The target surface covered by this minibinder spans a few β-strands, the short helices beside them and a loop near the C-terminus, mixing hydrophobic side chains with charged ones. The target is a DUF4252 domain-containing protein from Sphingobacterium, and the sequence shown may be just one domain of it.

Target sequence: MKQLALTILAIFSCLLNYAQSPPERVAEKLEKKPIIFIDSIRVDIVEMQKYNADQIAAVTVYKDSVTLGIFGNTTDGVVYIETKDFSRKRFINYFKSKSIEFKQLLESLENDNSFQYILNGKVLAENYEGNLAAIDDKIFRSLTIIDKKELTSKYENTSKDFGILIASDVPENLYDGKNKF

The binder has 68 residues, with a helix followed by four strands.

Starting binder sequence: MSKISLSELIREVVRENLPKDKKGIVIFSYDDDIYVVLRLSNGRVYAFRAPDGVTREFAGDDFEEVEE

Predicted starting complex, target first:
């Protein structure tokens, strides 16, 4: 008992000496860590590093007190990340629920590789999966399918076989560009 | 008394966590802001800042290129 206590005290003293204060500026910069989700799964830094950044469709940052209160820590942010594959599955499922014609066309083709998505008149080429996945019942207005003849007559810069014309309102929490550095 | 600029901080985070052969994501808090930093397959680094109290989604054009 006494011999073990002396050994523990000596180890503790060495740990105190080894733990000399690092520069305060460095420690302060690294203290806060947000809670991170990718495709609805909570991840740490090691797991996050397995993702290719090219796969990312959307980042949603929550810093409001109600959201942070759910996670028991109001000083950290919550970051939800969706991959392009996850976002695509979500918007396809949503559009199938809104349009029998879209559902039937997609089932006959087995994928959407031949679809040109057009959102509020804008031809979407790349990095659009998050924008389409943000469409829900609050903002959805219509979905119209046009064939290749009409698609190429009305829109430039597309070689697809079907136009998927989506009308929606603007999402409430869309990034507004004010916080670029 | 000089302060580390935001650009210097981001370059330091990139150096430590996103070496040039790593296509990855780093997310960190600094001064009550959340930063998301990406190295894409083209080798370039992009970042954006989410200030306090803002919930946002991003498309690729919401990010600004970081000069290494």

Every structure and outcome here is an in silico prediction, with nothing measured. In the starting model, binder I27 and I34 lie against the target's hydrophobic strand residues, including I36, V61 and V79, while binder F58 rests on target I56, A58 and V59. All mutations are in the binder, and each mutant is built on the best design so far and compared with it.

The first mutant combines S29T and P51S, and the predicted effect is strongly negative. Binder S29, in the first strand, originally rests against target K32, while the loop residue P51 only grazes target K63. The model cannot place the mutant reliably, so there are no new contacts to inspect. Threonine adds a branch near the backbone and replacing proline loosens a loop, but neither change can be singled out. The starting design is kept.

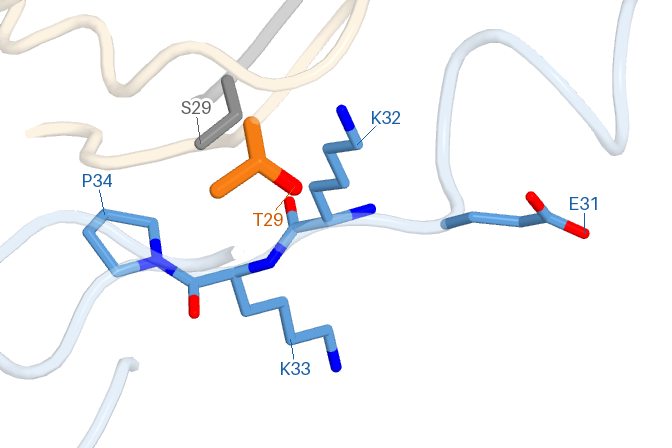
S29T near target E31, K32 and P34, with the mutant overlaid on the earlier pose; in the close-ups, old side chains are gray, new ones orange and target residues blue. Dashes in these pictures mark polar contacts in a single prediction; the text goes by what most predictions agree on, which may be fewer bonds.

Pairing P51S with T55V is heavily disfavored by the calculation. Binder T55 sits in the fourth strand, in light contact with target T60, V61 and N173. Valine has much the same shape as threonine but lacks its hydroxyl, which might matter among polar neighbors. Again no dependable complex emerges, leaving the cause open, and both mutations are dropped.

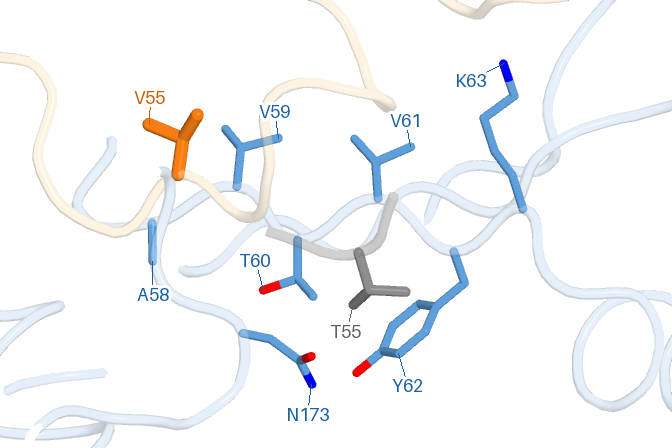
T55V overlaid on the earlier pose, near target T60, V61 and N173.

With R39Q alone, the modelled interaction gets stronger. Arginine and glutamine at this second-strand position both merely brush target A53, so the local contacts do not explain the gain. The binder shifts, however: its L38 reaches target I56, its T55 hydrogen-bonds to target D64, and its E57 settles against target T60. The benefit seems indirect, and this mutant becomes the best design so far.

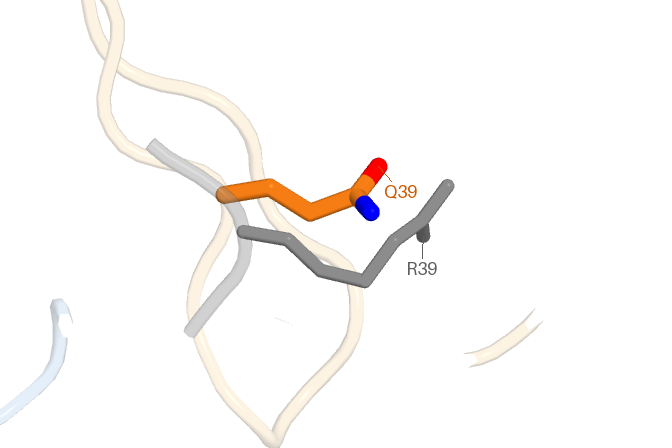
R39Q, with no target residue near enough to be drawn.

The mutant carrying Y35R and V36S is expected to be a much weaker binder. These second-strand neighbors provide nonpolar contacts, binder Y35 with target F181 and binder V36 with target V59. After the swap, the model finds no convincing docked arrangement. Putting a charge and a small polar group opposite hydrophobic partners is a plausible cause, and it may also unsettle the binder's own sheet. Neither mutation is kept.

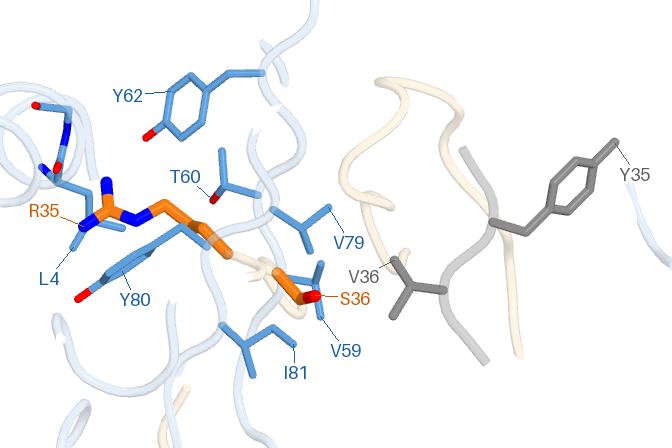
Y35R and V36S overlaid on the earlier pose, near target V59, V79 and I81.

R56I, in the fourth strand, is expected to hurt. Binder R56 forms a backbone hydrogen bond with target V61, whereas isoleucine pairs with target V59, and the binder moves. New salt bridges form to target D54 and K63, but binder I10, L38 and L40 lose their contacts with target F181, I56 and D54, respectively. The strand appears to slide along its partner, showing how a side chain can alter backbone pairing. Arginine stays.

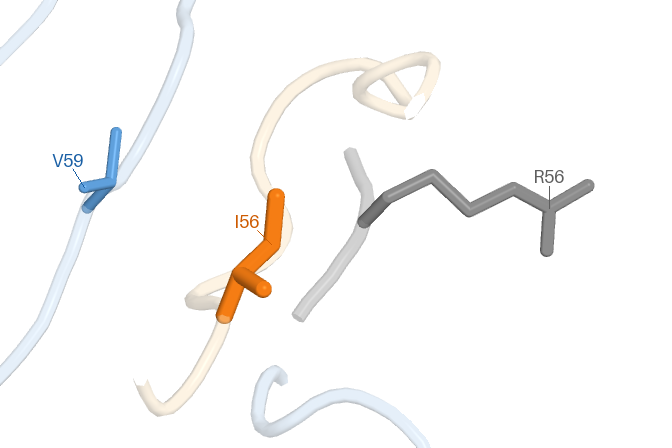
R56I beside target V59, with the old binder overlaid on the new pose.

For P51S together with E57Y, the predicted effect is positive. Serine at binder position 51 stays at the fringe of target K63, as proline does. The larger change is at position 57, where glutamate lies against target T60, N173 and L174 and pairs its backbone with target N173 and Y175. Tyrosine instead pairs with the backbone of target V59. Binder K23 also gains a salt bridge to target D54, and binder I34 meets target P34, although some contacts with target D54 and I56 go.

Tyrosine suits β-strands and may support this pairing, but the two mutations are not tested separately. P51S is evidently acceptable in this setting, despite appearing in two poorly predicted mutants. Both are carried forward.

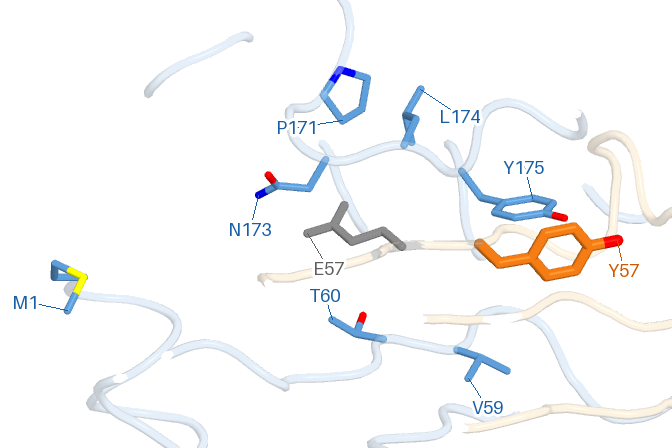
E57Y among target V59, T60, N173, L174 and Y175.

N17L with Q39R, which restores the original arginine, is favored by the calculation. In the binder's helix, N17 makes a hydrogen bond involving the backbone with target Q49. Leucine trades it for a nonpolar fit against target P22, P23, V26 and Q49. Along the same helix, binder L9 gains contact with target L30, and binder E12 forms a salt bridge to target K29. Position 39 remains marginal, so leucine filling a largely hydrophobic patch is the likelier explanation, though it is not isolated. The best design so far takes both changes.

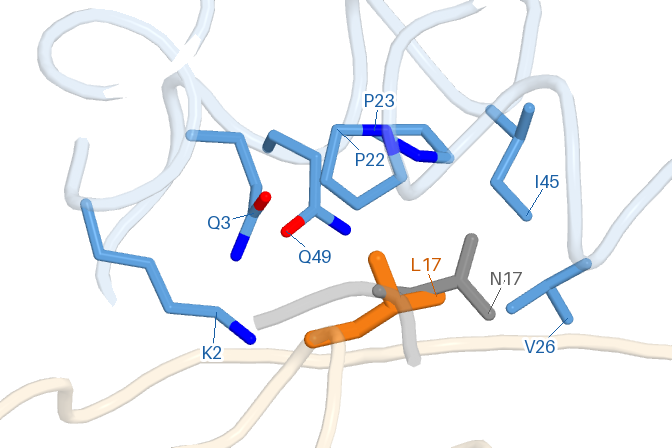
N17L next to target P22, P23, V26, I45 and Q49.

Introducing L6M and I34F makes the modelled interaction far weaker. Methionine at binder position 6 keeps leucine's contact with target F181. In the second strand, binder I34 nestles among target P34, V61, K63, D76, G77 and V79, and phenylalanine retains all but K63. Elsewhere, binder L17 loses contact with target Q49, and hydrogen bonds to target Q49 and D76 disappear. The ring may be too bulky for this enclosed site, although L6M could contribute. Both are discarded.

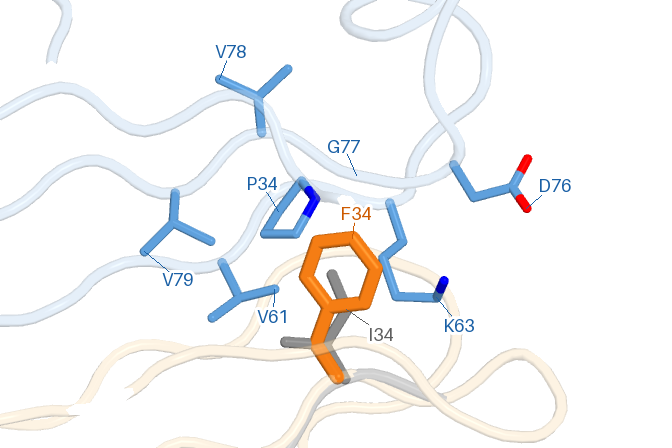
I34F surrounded by target P34, V61, K63, D76 and V79.

The mutant with S41G and F63M is expected to be a stronger binder. Binder S41, in a loop, has little contact with target D54, while glycine makes a backbone hydrogen bond to it. Glycine's flexibility may let the loop turn toward the aspartate. At position 63, methionine holds target Y175 more loosely than phenylalanine does. Farther away, binder K23 gains contact with target N52, V36 with target V59, and R49 hydrogen-bonds to target N179. The gain belongs to the pair, and both are retained.

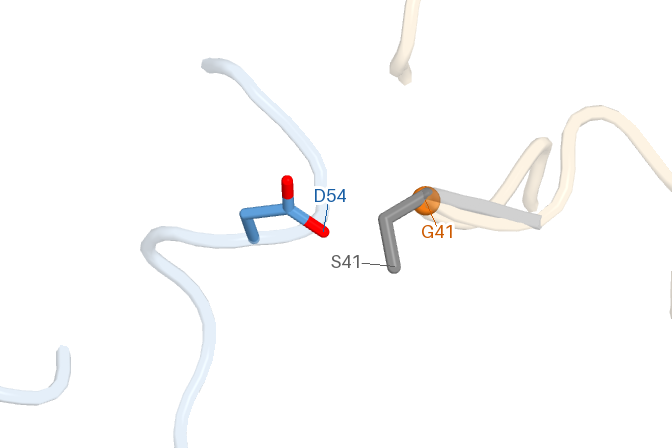
S41G beside target D54.

K3Y combined with L40Y has a negative predicted effect. Binder K3, near the N-terminus, forms a salt bridge with target E31, whereas tyrosine finds no lasting partner. At position 40, tyrosine presses more closely on target A53 and D54 than leucine does, but binder K23 loses its backbone bond and salt bridge to those same residues. The larger ring may displace useful polar contacts, and the lost lysine may add to the cost. The mutant is set aside.

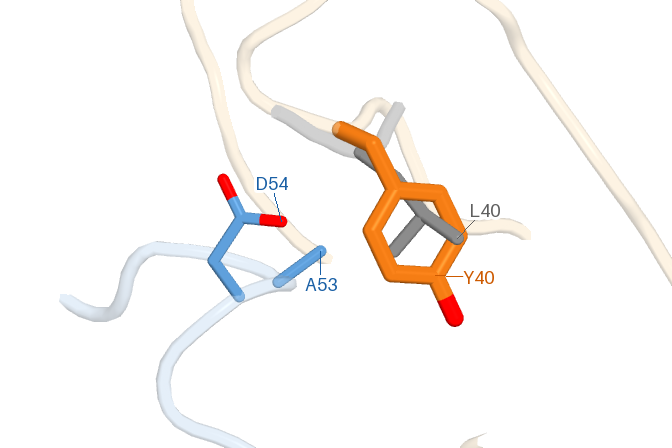
L40Y against target A53 and D54, with the old binder overlaid on the new pose.

E16F and Y35W leave the modelled interaction about the same. Phenylalanine keeps binder E16's contact with target V26 but cannot form its salt bridge to target R25. Tryptophan loses binder Y35's contact with target F181, as do binder L6 and I10. New contacts from binder Y57 to target Y175 and from binder D61 to target N179 may compensate. Larger aromatics bring no net gain here, so the best design so far stands.

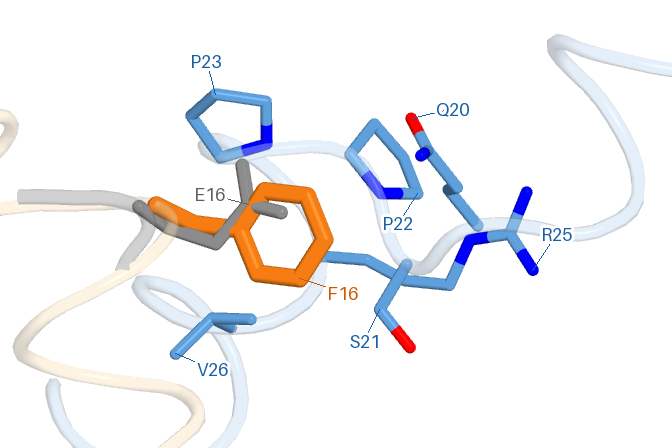
E16F near target R25 and V26.

The single mutation I25K is expected to hurt severely. Binder I25, in the first strand, makes only light contacts with target M48, Q49, Y51, V59 and I81, yet with lysine the model no longer settles on a credible complex. Those neighbors are mostly nonpolar, and burying a charge among them is probably costly. A lightly touching residue can still occupy a demanding site, and isoleucine is kept.

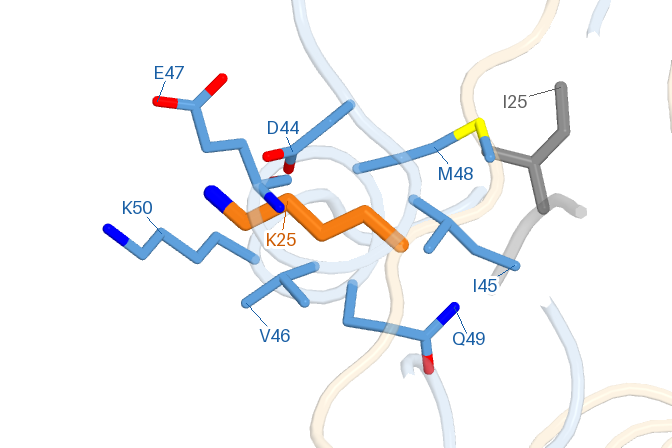
I25K overlaid on the earlier pose, near target I45, M48 and Q49.

For I10M with V54I, the predicted effect is essentially neutral. Methionine in the binder's helix still meets target F181, and isoleucine in its fourth strand keeps valine's contacts with target Y62, D64 and N173. These conservative swaps preserve both nonpolar character and partners, which fits the outcome. Neither is adopted.

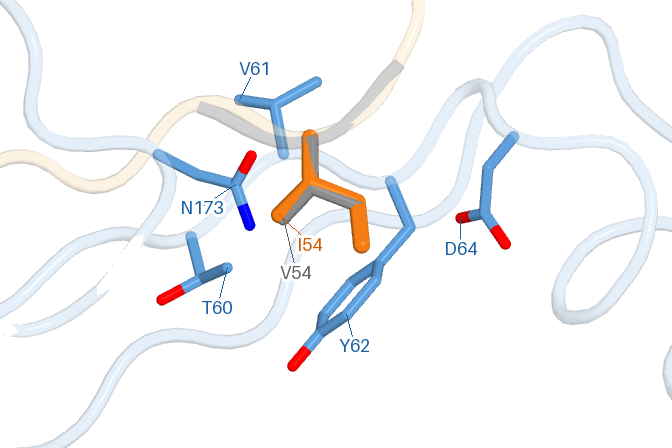
V54I near target Y62, D64 and N173.

The helix mutations E12W and V13E are disfavored by the calculation. Binder E12 lies along target K29 and forms a salt bridge with it, while tryptophan contacts target P23 instead. Glutamate at position 13 sits closer to target V26 than valine does, placing a charge against a hydrophobic side chain. Binder I25 gains contacts, but hydrogen bonds to target Q49, A53 and N179 are lost. Poorer charge matching may be responsible, and the original residues remain.

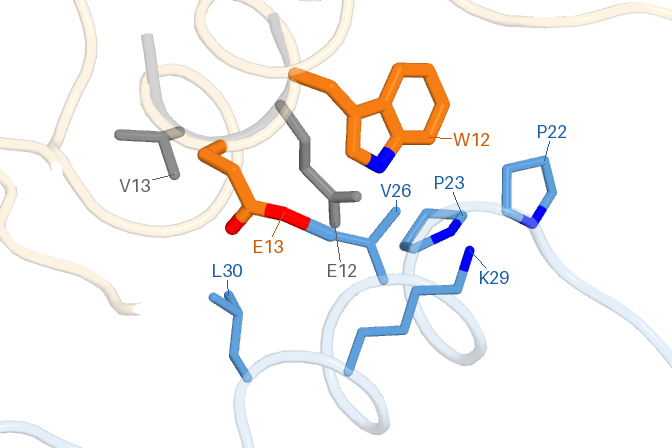
E12W and V13E facing target P23, V26 and K29.

With L17F and M63D, the design is expected to be a weaker binder. Binder L17 touches target P22, P23, V26, I45 and Q49, but phenylalanine misses both prolines. Aspartate at position 63 gives up methionine's slight contact with target Y175, and binder V36 and F48 lose target V59 and V61, respectively. Leucine's shape seems to fit the helical patch better than a flat ring, though the added charge may share the blame. Neither change goes forward.

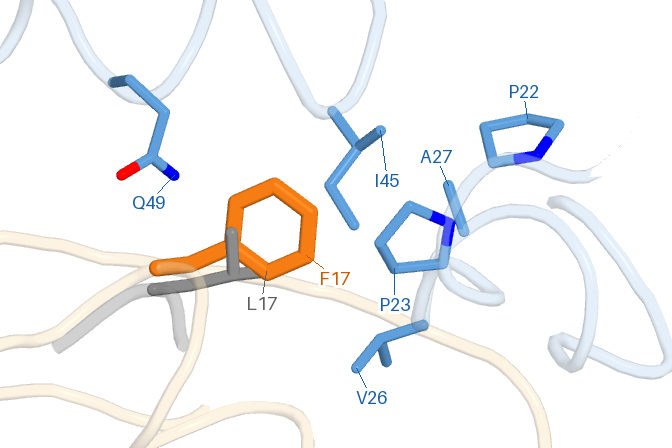
L17F near target P22, P23, V26, I45 and Q49.

K23R and I34V make no clear difference to predicted binding. Arginine keeps binder K23's backbone bond with target A53 but loses its contact with target N52 and salt bridge to target D54. Of binder I34's partners, the smaller valine retains only target V61. The thinner contacts do not explain the steady outcome, but they suggest that this salt bridge is dispensable and that position 34 accepts a smaller side chain more readily than a larger one. The best design so far is unchanged.

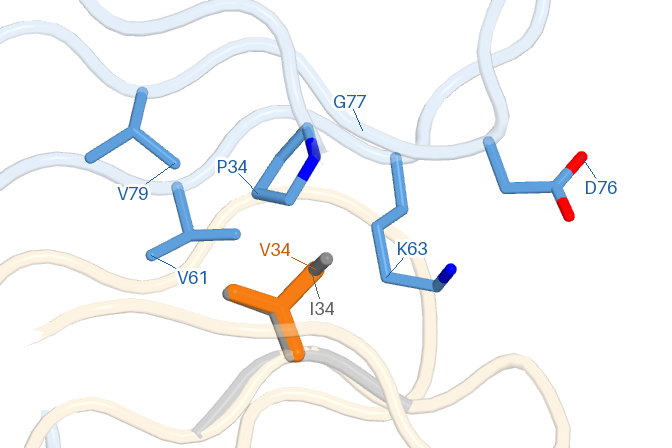
I34V near target P34, V61, K63 and V79.

D31K is expected neither to help nor to hurt. This binder loop position has no persistent target contact as either aspartate or lysine, and new contacts from binder S2 to target E31 and binder S29 to target K32 bring no net benefit. Reversing a charge probably matters little when it has no partner. Aspartate stays.

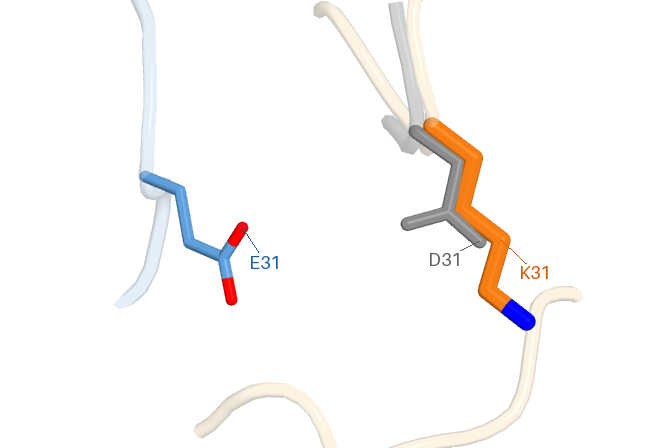
D31K near target E31.

Combining K23Y with T55R has a strongly negative predicted effect. Tyrosine at binder position 23 preserves the backbone bond to target A53 but loses target N52 and D54. Binder T55 pairs its backbone with target V61 and rests on target Y175, whereas arginine pairs with target N173 and Y175. It contacts target A58 and forms a salt bridge to target E82, but also approaches the like charge of target R90. The binder shifts, and its L6, I10 and Y35 all leave target F181. Since K23R loses the same side-chain contacts without a net cost, altered strand pairing at position 55 is the likelier cause. Both mutations are rejected.

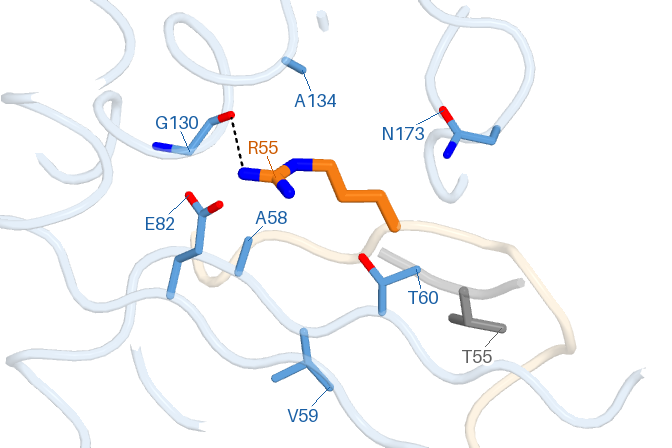
T55R near target A58, E82 and N173, with the old binder overlaid on the new pose.

The best design overall is the mutant that introduced S41G and F63M. It differs from the start by N17L, S41G, P51S, E57Y and F63M, with position 39 back to arginine. Its interface is confidently modelled, and it is expected to be a much stronger binder than the starting design.

Final binder sequence: MSKISLSELIREVVRELLPKDKKGIVIFSYDDDIYVVLRLGNGRVYAFRASDGVTRYFAGDDMEEVEE

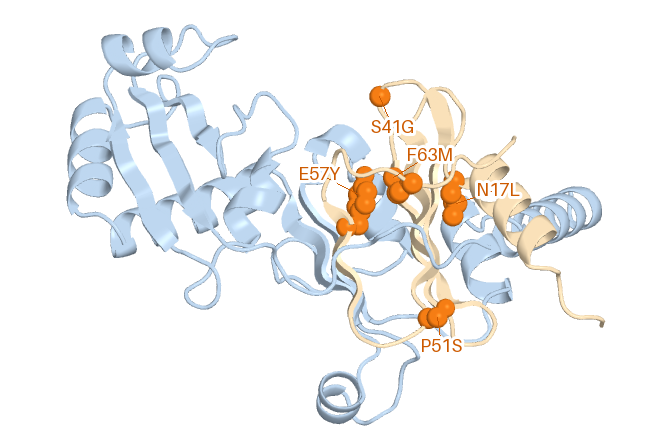
The final complex, with the target pale blue, the binder pale orange and the side chains that differ from the start shown as orange spheres.

Against this target, the predictions favor a binder strand that pairs with the backbone around target V59 and V61 on one side and target N173 and Y175 on the other. Binder T55, R56 and Y57 supply that pairing, with F58 resting on target A58, A134 and L174. Beside it, they favor aliphatic side chains at binder positions 25, 27, 34 and 36, facing the hydrophobic surface that includes target M48, V59, V61 and V79. On the binder's helix, leucine at position 17 suits the patch around target P22, P23 and V26, while nonpolar residues at 6 and 10 meet target F181.

At the rim, the favored design places binder K3 opposite target E31, E12 opposite target K29, G41 near target D54 and R49 against target N179. The calculations argue most directly against a positive charge at position 25 and isoleucine at 56. With less certainty, because the mutations come in pairs, they also disfavor aromatic rings at 17, 34 and 40, polar replacements at 35 and 36, and replacing the threonine at 55.